The target was a DUF1310 domain-containing protein from Gemella sanguinis.

Target sequence: MQAEDIKLTLKQIVESKEVKDLSEQLFKRLDEAALTPNGKIKTYRIDENVLKVNPMGGISLRFIINDDEDIVLGTVLNLFSEEKGLEFGALSRSPEFNKLIG

Starting nanobody, numbered sequentially: QVQLVESGGGLVQPGGSLRLSCAASGFTVSRRVMAWFRQAPGKEREGVSWLIGAVDVTTYVDSVKDRFTISRHNANNTVYLQMNMLKPEDTAIYYCAAMSFLRNFRDPDNYDYWGQGTQVTVSS

This is the structural model for those sequences.
């Protein structure tokens, strides 16, 4: 199987409405005004270079905050077969992310 | 108990169309990774089309792209494969499969549930 074909599909998954909504909910829990001019988190993008399916399951992804490569938030996107559906696992926060949020 | 039942296979001439159905019971297709695989005589089973249910993302192997469409109907708990512009090389047993939780969906070994298959034959 071509790794590039899988990567394209992963990009479609993480750019879906469902994952965007989940991401926004996460950012607003961390920063109530997120994704507004008054928020600490103003913009985000997904680092496509680390996007992959984990051997144990789920999709590894990393958010780059405010176009600053040092302000990053990592996680695993899990799809469960039961009532939970989609959710993020534990968060990995860079030092600069922690400084941003306080 | 999970069951997957394929139907809709048959004999068709080149350029023709068929619609395969995969009726699921024991789980909800809208939340799972659902896939169609196929196996031609003497060949290994290969992926054809995938539906990532929770996010409604579809993808296809290059050889069927723009000819095949995977879809679902949640009220009937059924996944479909619309196959258009059929070619002799599409001749195979087609299998519906489901994955319990998200793993490498291109790998058939990661699928927990399989139907019995339905034969598609494309011949003059």

All structures and binding effects were predicted from modelled interfaces rather than measured.

Arg32Tyr replaced a CDR1 arginine that grazed target Ser81. With this mutation, predicted binding went up, and the variant became the baseline. The tyrosine lay against target Ser81 and Glu82 and hydrogen-bonded to Glu82, so a ring with a polar tip probably suited this loop.

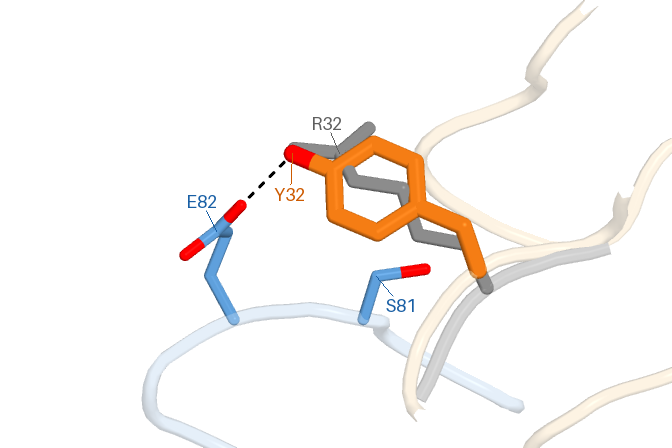
Arg32Tyr beside target Ser81 and Glu82, with the old side chain gray, the new one orange and target residues blue. Dashes in these pictures mark polar contacts in a single prediction; only those that persist from model to model count as bonds in the text.

Arg31Glu + Met99Arg + Ser100Ala + Phe105Met changed CDR1 and CDR3. Arg31 had hydrogen-bonded to the backbone of target Ser81 and Glu82, Ser100 to Ser81, and Phe105 had contacted Thr9; Met99 had no stable partner. The variant was predicted to bind far worse. No reliable complex emerged, perhaps partly because glutamate brought negative charge toward target Glu82 and Glu83.

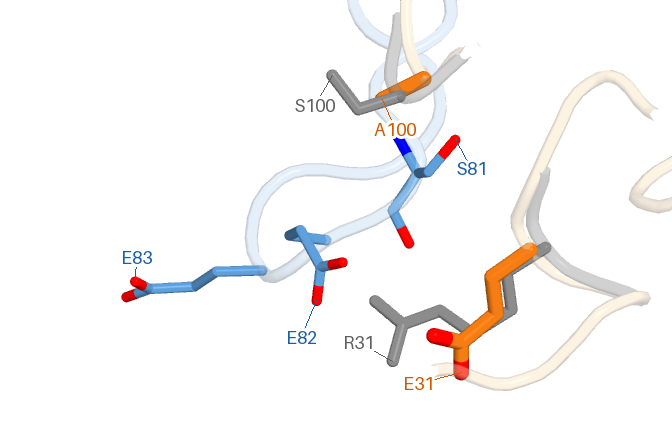
Arg31Glu and Ser100Ala laid onto the baseline pose, near target Ser81, Glu82 and Glu83.

Ser100Ile + Leu102Phe altered the binder's Ser81 partner and a leucine that touched target Ile59 and Leu79, with backbone bonds to Gly58 and Leu79. The pair seemed to leave predicted affinity intact. Both positions kept their backbone bonds, and Phe102 also reached target Leu10 and Ile13. Looser CDR1 contact with target Glu82 may have offset that gain.

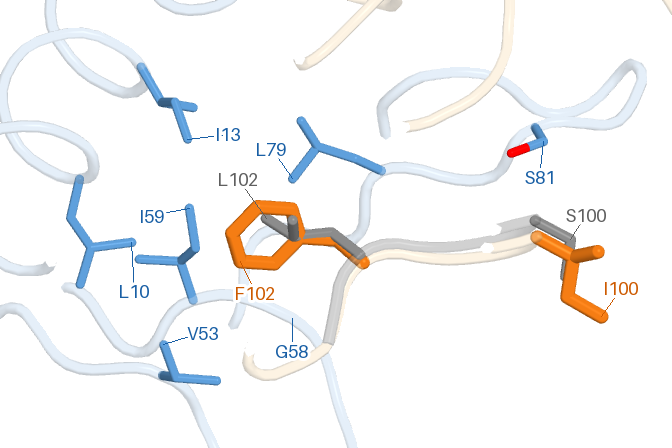
Leu102Phe and Ser100Ile with target Leu10, Ile13, Ile59, Leu79 and Ser81.

Arg31Leu + Tyr32Ile changed both CDR1 residues facing target Ser81 and Glu82. The variant's predicted binding underperformed the baseline. Leu31 found no lasting partner, and Ile32 met target Leu79 and Phe80 instead. Neither aliphatic side chain could hydrogen-bond, a likely cost.

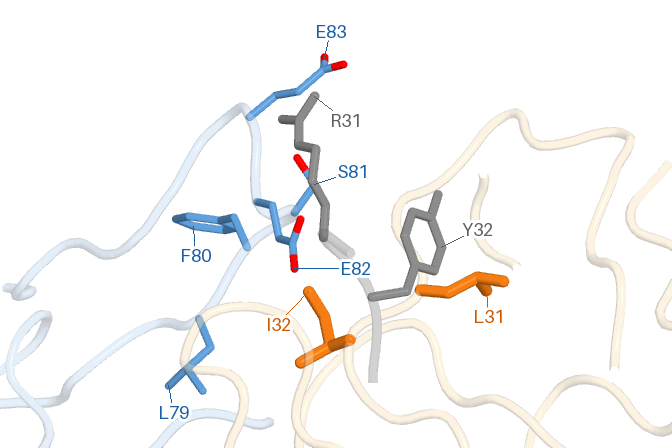
Tyr32Ile and Arg31Leu along target Leu79 to Glu83.

Ile52Phe + Thr58Ile + Ser100Tyr + Phe105Pro replaced residues meeting target Ile13, Gln12 (faintly), Ser81 and Thr9, respectively. Predicted binding fell sharply. Phe52 added contact with target Thr9, and Pro105 shifted to Ile6. Tyr100 rested against Ser81 and Glu82 without the backbone bonds, while binder Thr59 and Leu102 also lost hydrogen bonds, suggesting poorly seated loops.

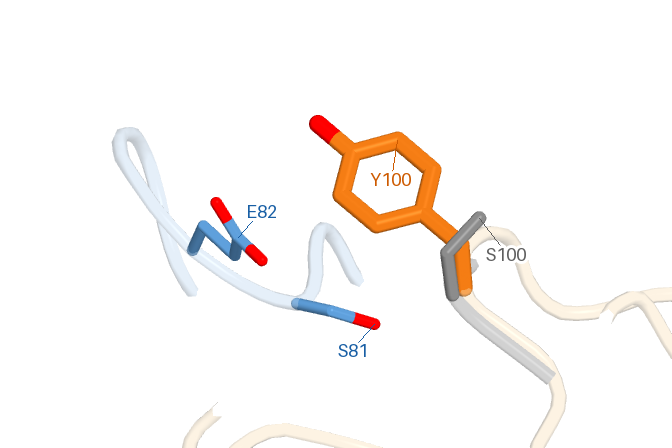
Ser100Tyr beside target Ser81 and Glu82.

Arg31Leu + Met99Tyr changed the arginine bonded to the target's Ser81 and Glu82 backbone and a methionine without regular contacts. The variant bound far worse in the prediction. Leu31 only skimmed the target, Tyr99 gained no partner, and binder Tyr32 lost packing against Ser81 and Glu82. Weaker CDR1 anchoring was plausible, though Tyr99 could have acted indirectly.

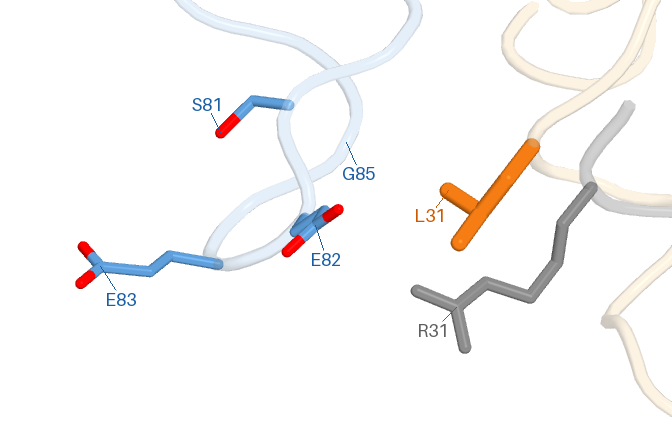
Arg31Leu near target Ser81, Glu82, Glu83 and Gly85.

Ala54Pro + Leu102Phe replaced a CDR2 alanine brushing target Glu18, Leu79 and Leu86, and the leucine against Ile59 and Leu79. The pair seemed to enhance predicted affinity and became the baseline. Phe102 kept its backbone bonds and spread across target Leu10, Ile13, Gly58, Ile59 and Leu79, apparently filling a hydrophobic patch. Pro54 added no contacts but may have stiffened its loop; neither mutation was tested alone.

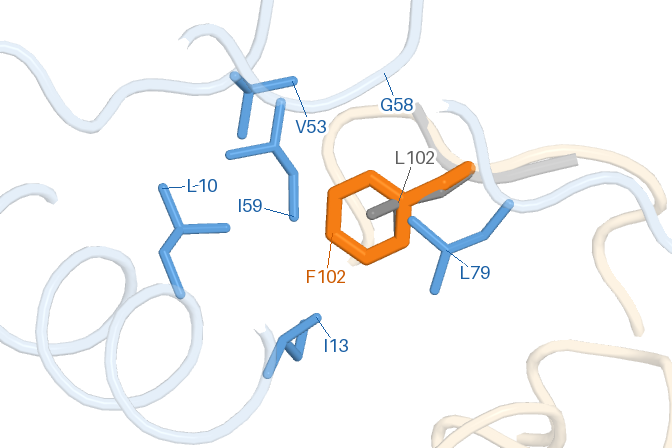
Leu102Phe among target Leu10, Ile13, Val53, Gly58, Ile59 and Leu79.

Pro54Ser + Thr58Lys + Ser100Ile + Asn110Ser changed light contacts near target Leu79 and Gln12, the Ser81 partner, and an asparagine with no consistent contact. Modelled binding fell far short of the baseline. Ser54 bonded to the backbone of target Leu79, but Ile100 lost the Ser81 bonds and Tyr32 its Glu82 bond. Those losses probably went uncompensated.

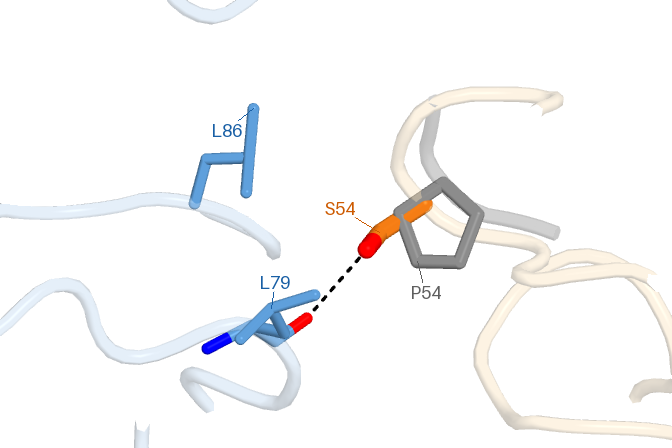
Pro54Ser near target Leu79 and Leu86.

Arg31Asn + Ile52Leu + Pro54Arg + Val55Leu replaced residues touching target Ser81 (Arg31), Ile13 (Ile52, Val55), Ser16 (Val55) and Leu79 (Val55, lightly Pro54). Predicted binding dropped steeply. Leu52 kept target Ile13, Arg54 met Gly85, and Leu55 touched Ile13, Glu18 and Leu86, but Asn31 made little contact. Hydrogen bonds to target Thr9, Ser81 and Glu82 were lost, possibly because a bulkier CDR2 unsettled the fit.

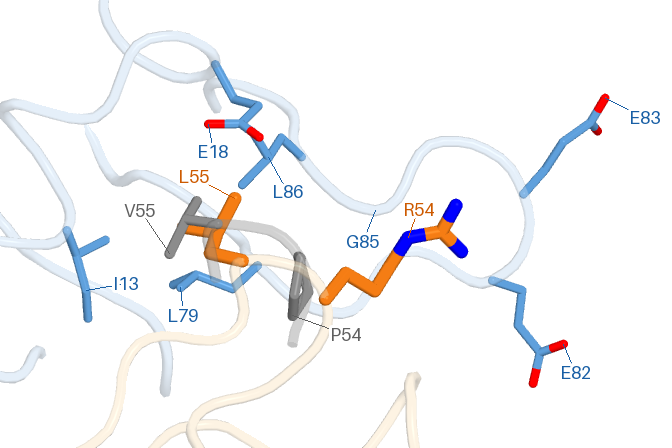
Val55Leu and Pro54Arg with target Ile13, Glu18, Leu79, Gly85 and Leu86.

Ser100Ile + Phe101Tyr + Phe102Gln + Phe105Gln altered CDR3 contacts with target Ser81, Phe80, the hydrophobic patch, and Ile6 and Thr9, respectively. The variant was computed to bind far worse. The pose shifted: Gln102 bonded to the backbone of target Leu79 but left Leu10, Ile13 and Ile59, and the other new residues made only glancing contact. A polar amide probably suited the patch poorly.

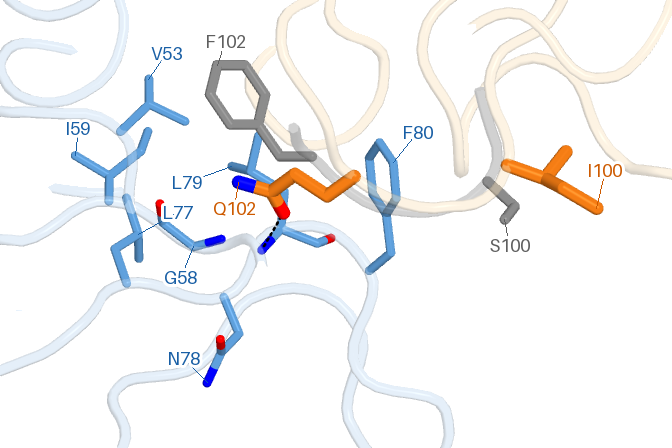
Phe102Gln and Ser100Ile near target Val53, Gly58, Ile59, Leu79 and Phe80.

Ile52Arg + Val55Ile + Phe101Trp + Phe102Arg changed the CDR2 pair against target Ile13 and the rings on Phe80 and the patch. These mutations seemed to diminish predicted affinity greatly. No dependable pose was found, perhaps because the arginines put charge against nonpolar surface.

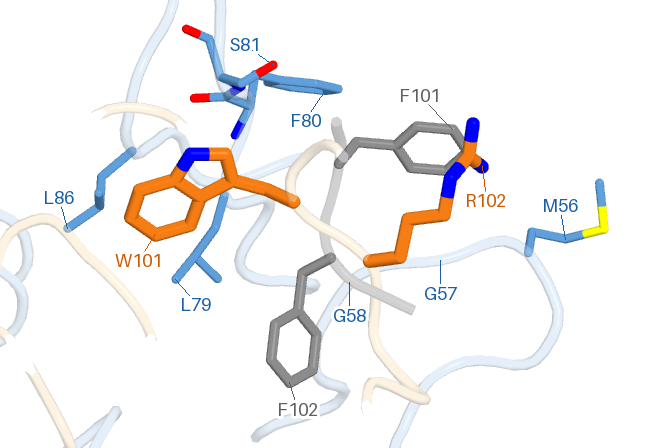
Phe102Arg and Phe101Trp laid onto the baseline pose, near target Met56, Gly58, Leu79 and Phe80.

Tyr32Arg + Ser100Arg + Phe101Arg + Phe102Leu replaced the partners of target Glu82, Ser81, Phe80 and the patch, respectively. Predicted binding trailed the baseline by a wide margin. The arginines merely grazed the target around Phe80, and Leu102 touched Gly58, Ile59 and Phe80 without the backbone bonds. Loosening the loop and patch contacts together was the likely cost.

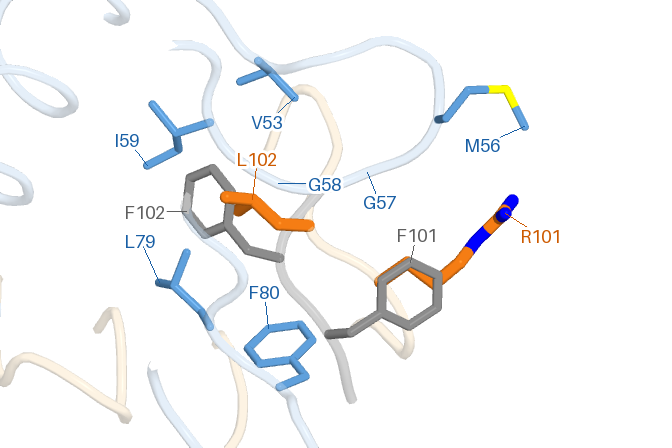
Phe102Leu and Phe101Arg near target Met56, Gly58, Ile59, Leu79 and Phe80.

Arg106Tyr replaced a CDR3 arginine that formed a salt bridge with target Asp5 and touched Ile6. Predicted binding stayed put, as did the baseline. The tyrosine lay against target Gln2 and Ile6, so ring packing apparently made up for the salt bridge.

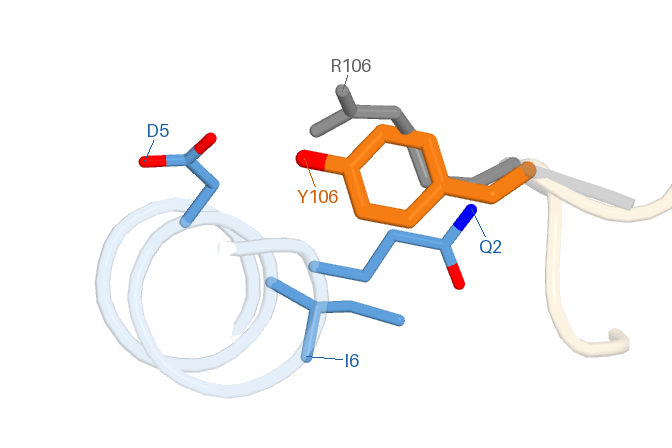
Arg106Tyr with target Gln2, Asp5 and Ile6.

Phe102Ile + Phe105Tyr changed the rings in the patch and against target Ile6 and Thr9. The variant was predicted to bind worse. Tyr105 hydrogen-bonded to target Thr9 but left Ile6, while Ile102 lost Leu10, Ile13, Ile59 and the Leu79 backbone bond. The smaller, branched side chain probably underfilled the patch.

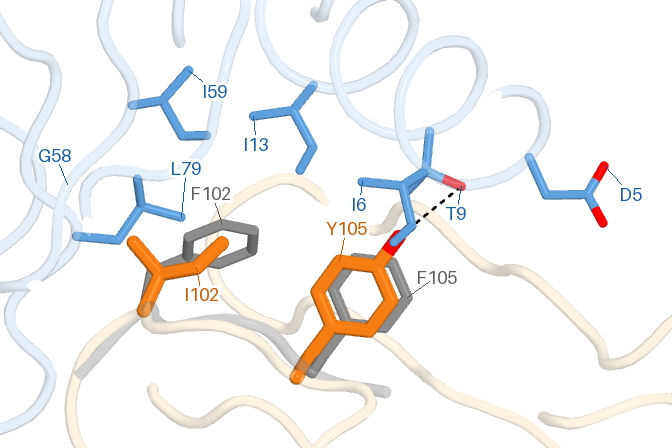
Phe102Ile and Phe105Tyr with target Ile6, Thr9, Ile13, Gly58, Ile59 and Leu79.

Ser100Ile + Phe101Arg + Phe105Ile + Arg106Tyr replaced contacts with target Ser81 (Ser100), Phe80 (Phe101), Ile6 and Thr9 (Phe105), and Asp5 and Ile6 (Arg106). The set seemed to enhance predicted affinity and became the baseline. Tyr106 lay against target Glu4, Ile6 and Thr9 and hydrogen-bonded to Thr9, perhaps using room freed at position 105; the other new residues made only slight contact. Binder Tyr32 lost its Glu82 bond but joined Val33 and Pro54 around target Phe80. Similar shifts had accompanied poorer variants, so they alone did not explain the gain.

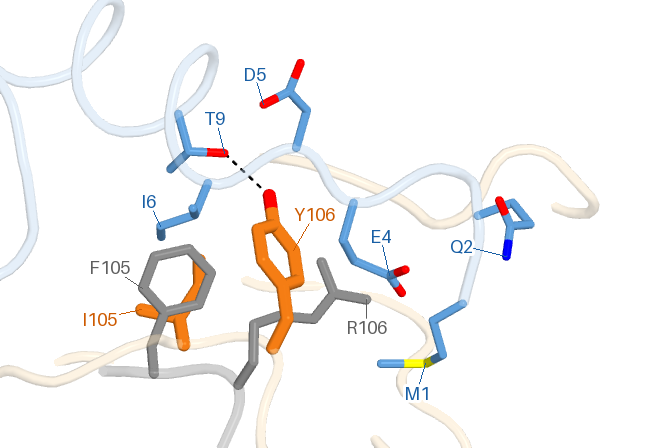
Arg106Tyr and Phe105Ile near target Glu4, Asp5, Ile6 and Thr9.

Arg31Leu + Tyr106Arg changed the arginine bonded to the backbone of target Ser81 and Glu82 and the tyrosine against Glu4, Ile6 and Thr9. Predicted binding fell far below the baseline. No credible complex formed, plausibly because polar anchors in both CDR1 and CDR3 were removed together.

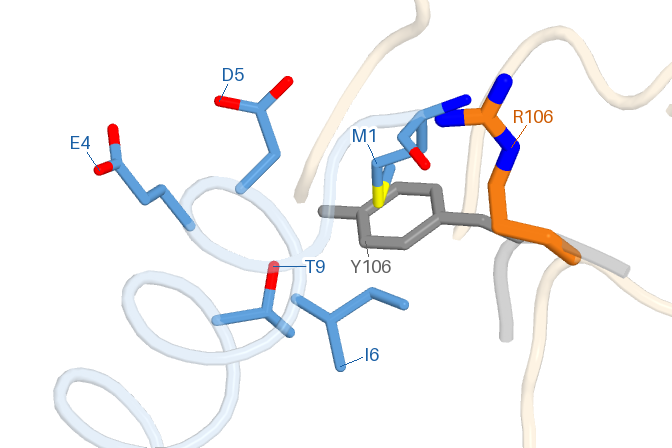
Tyr106Arg near target Met1, Glu4, Asp5, Ile6 and Thr9.

The best design carried Arg32Tyr + Ala54Pro + Ser100Ile + Phe101Arg + Leu102Phe + Phe105Ile + Arg106Tyr. It was predicted to bind far better than the start, with a confidently modelled interface.

Final sequence: QVQLVESGGGLVQPGGSLRLSCAASGFTVSRYVMAWFRQAPGKEREGVSWLIGPVDVTTYVDSVKDRFTISRHNANNTVYLQMNMLKPEDTAIYYCAAMIRFRNIYDPDNYDYWGQGTQVTVSS

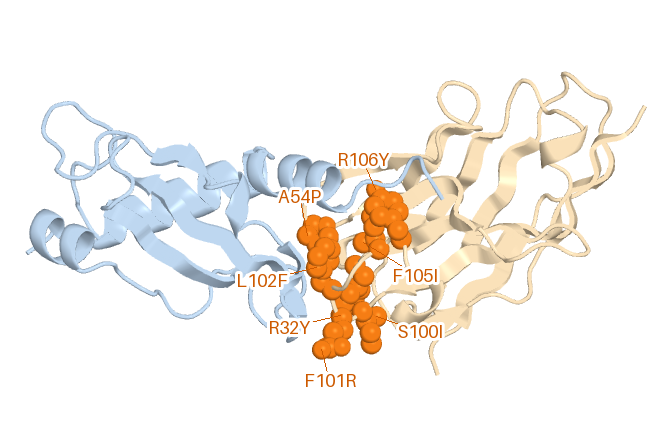
The final complex, with the target pale blue, the binder pale orange and side chains differing from the start as orange spheres.

The predictions favored a hydrophobic center with polar anchors on either side. Binder position 102 did best as phenylalanine, covering target Leu10, Ile13, Val53, Gly58, Ile59, Leu79 and Phe80. Nonpolar Ile52, Pro54 and Val55 extended the binder's coverage over target Ile13, Leu79 and Leu86. In CDR1, Arg31 bonded to the target's Ser81 and Glu82 backbone, while Tyr32, the only mutation to help on its own, ended against Phe80. Binder Tyr106 supplied a ring and hydroxyl for target Ile6 and Thr9, though it helped only in combination.

The predictions argued against replacing Arg31, putting smaller or polar residues at 102, or placing arginine against the hydrophobic surface, although each was tested only alongside other mutations. The salt bridge to target Asp5 and the Ser81 bonds from binder position 100 appeared dispensable when other contacts took their place.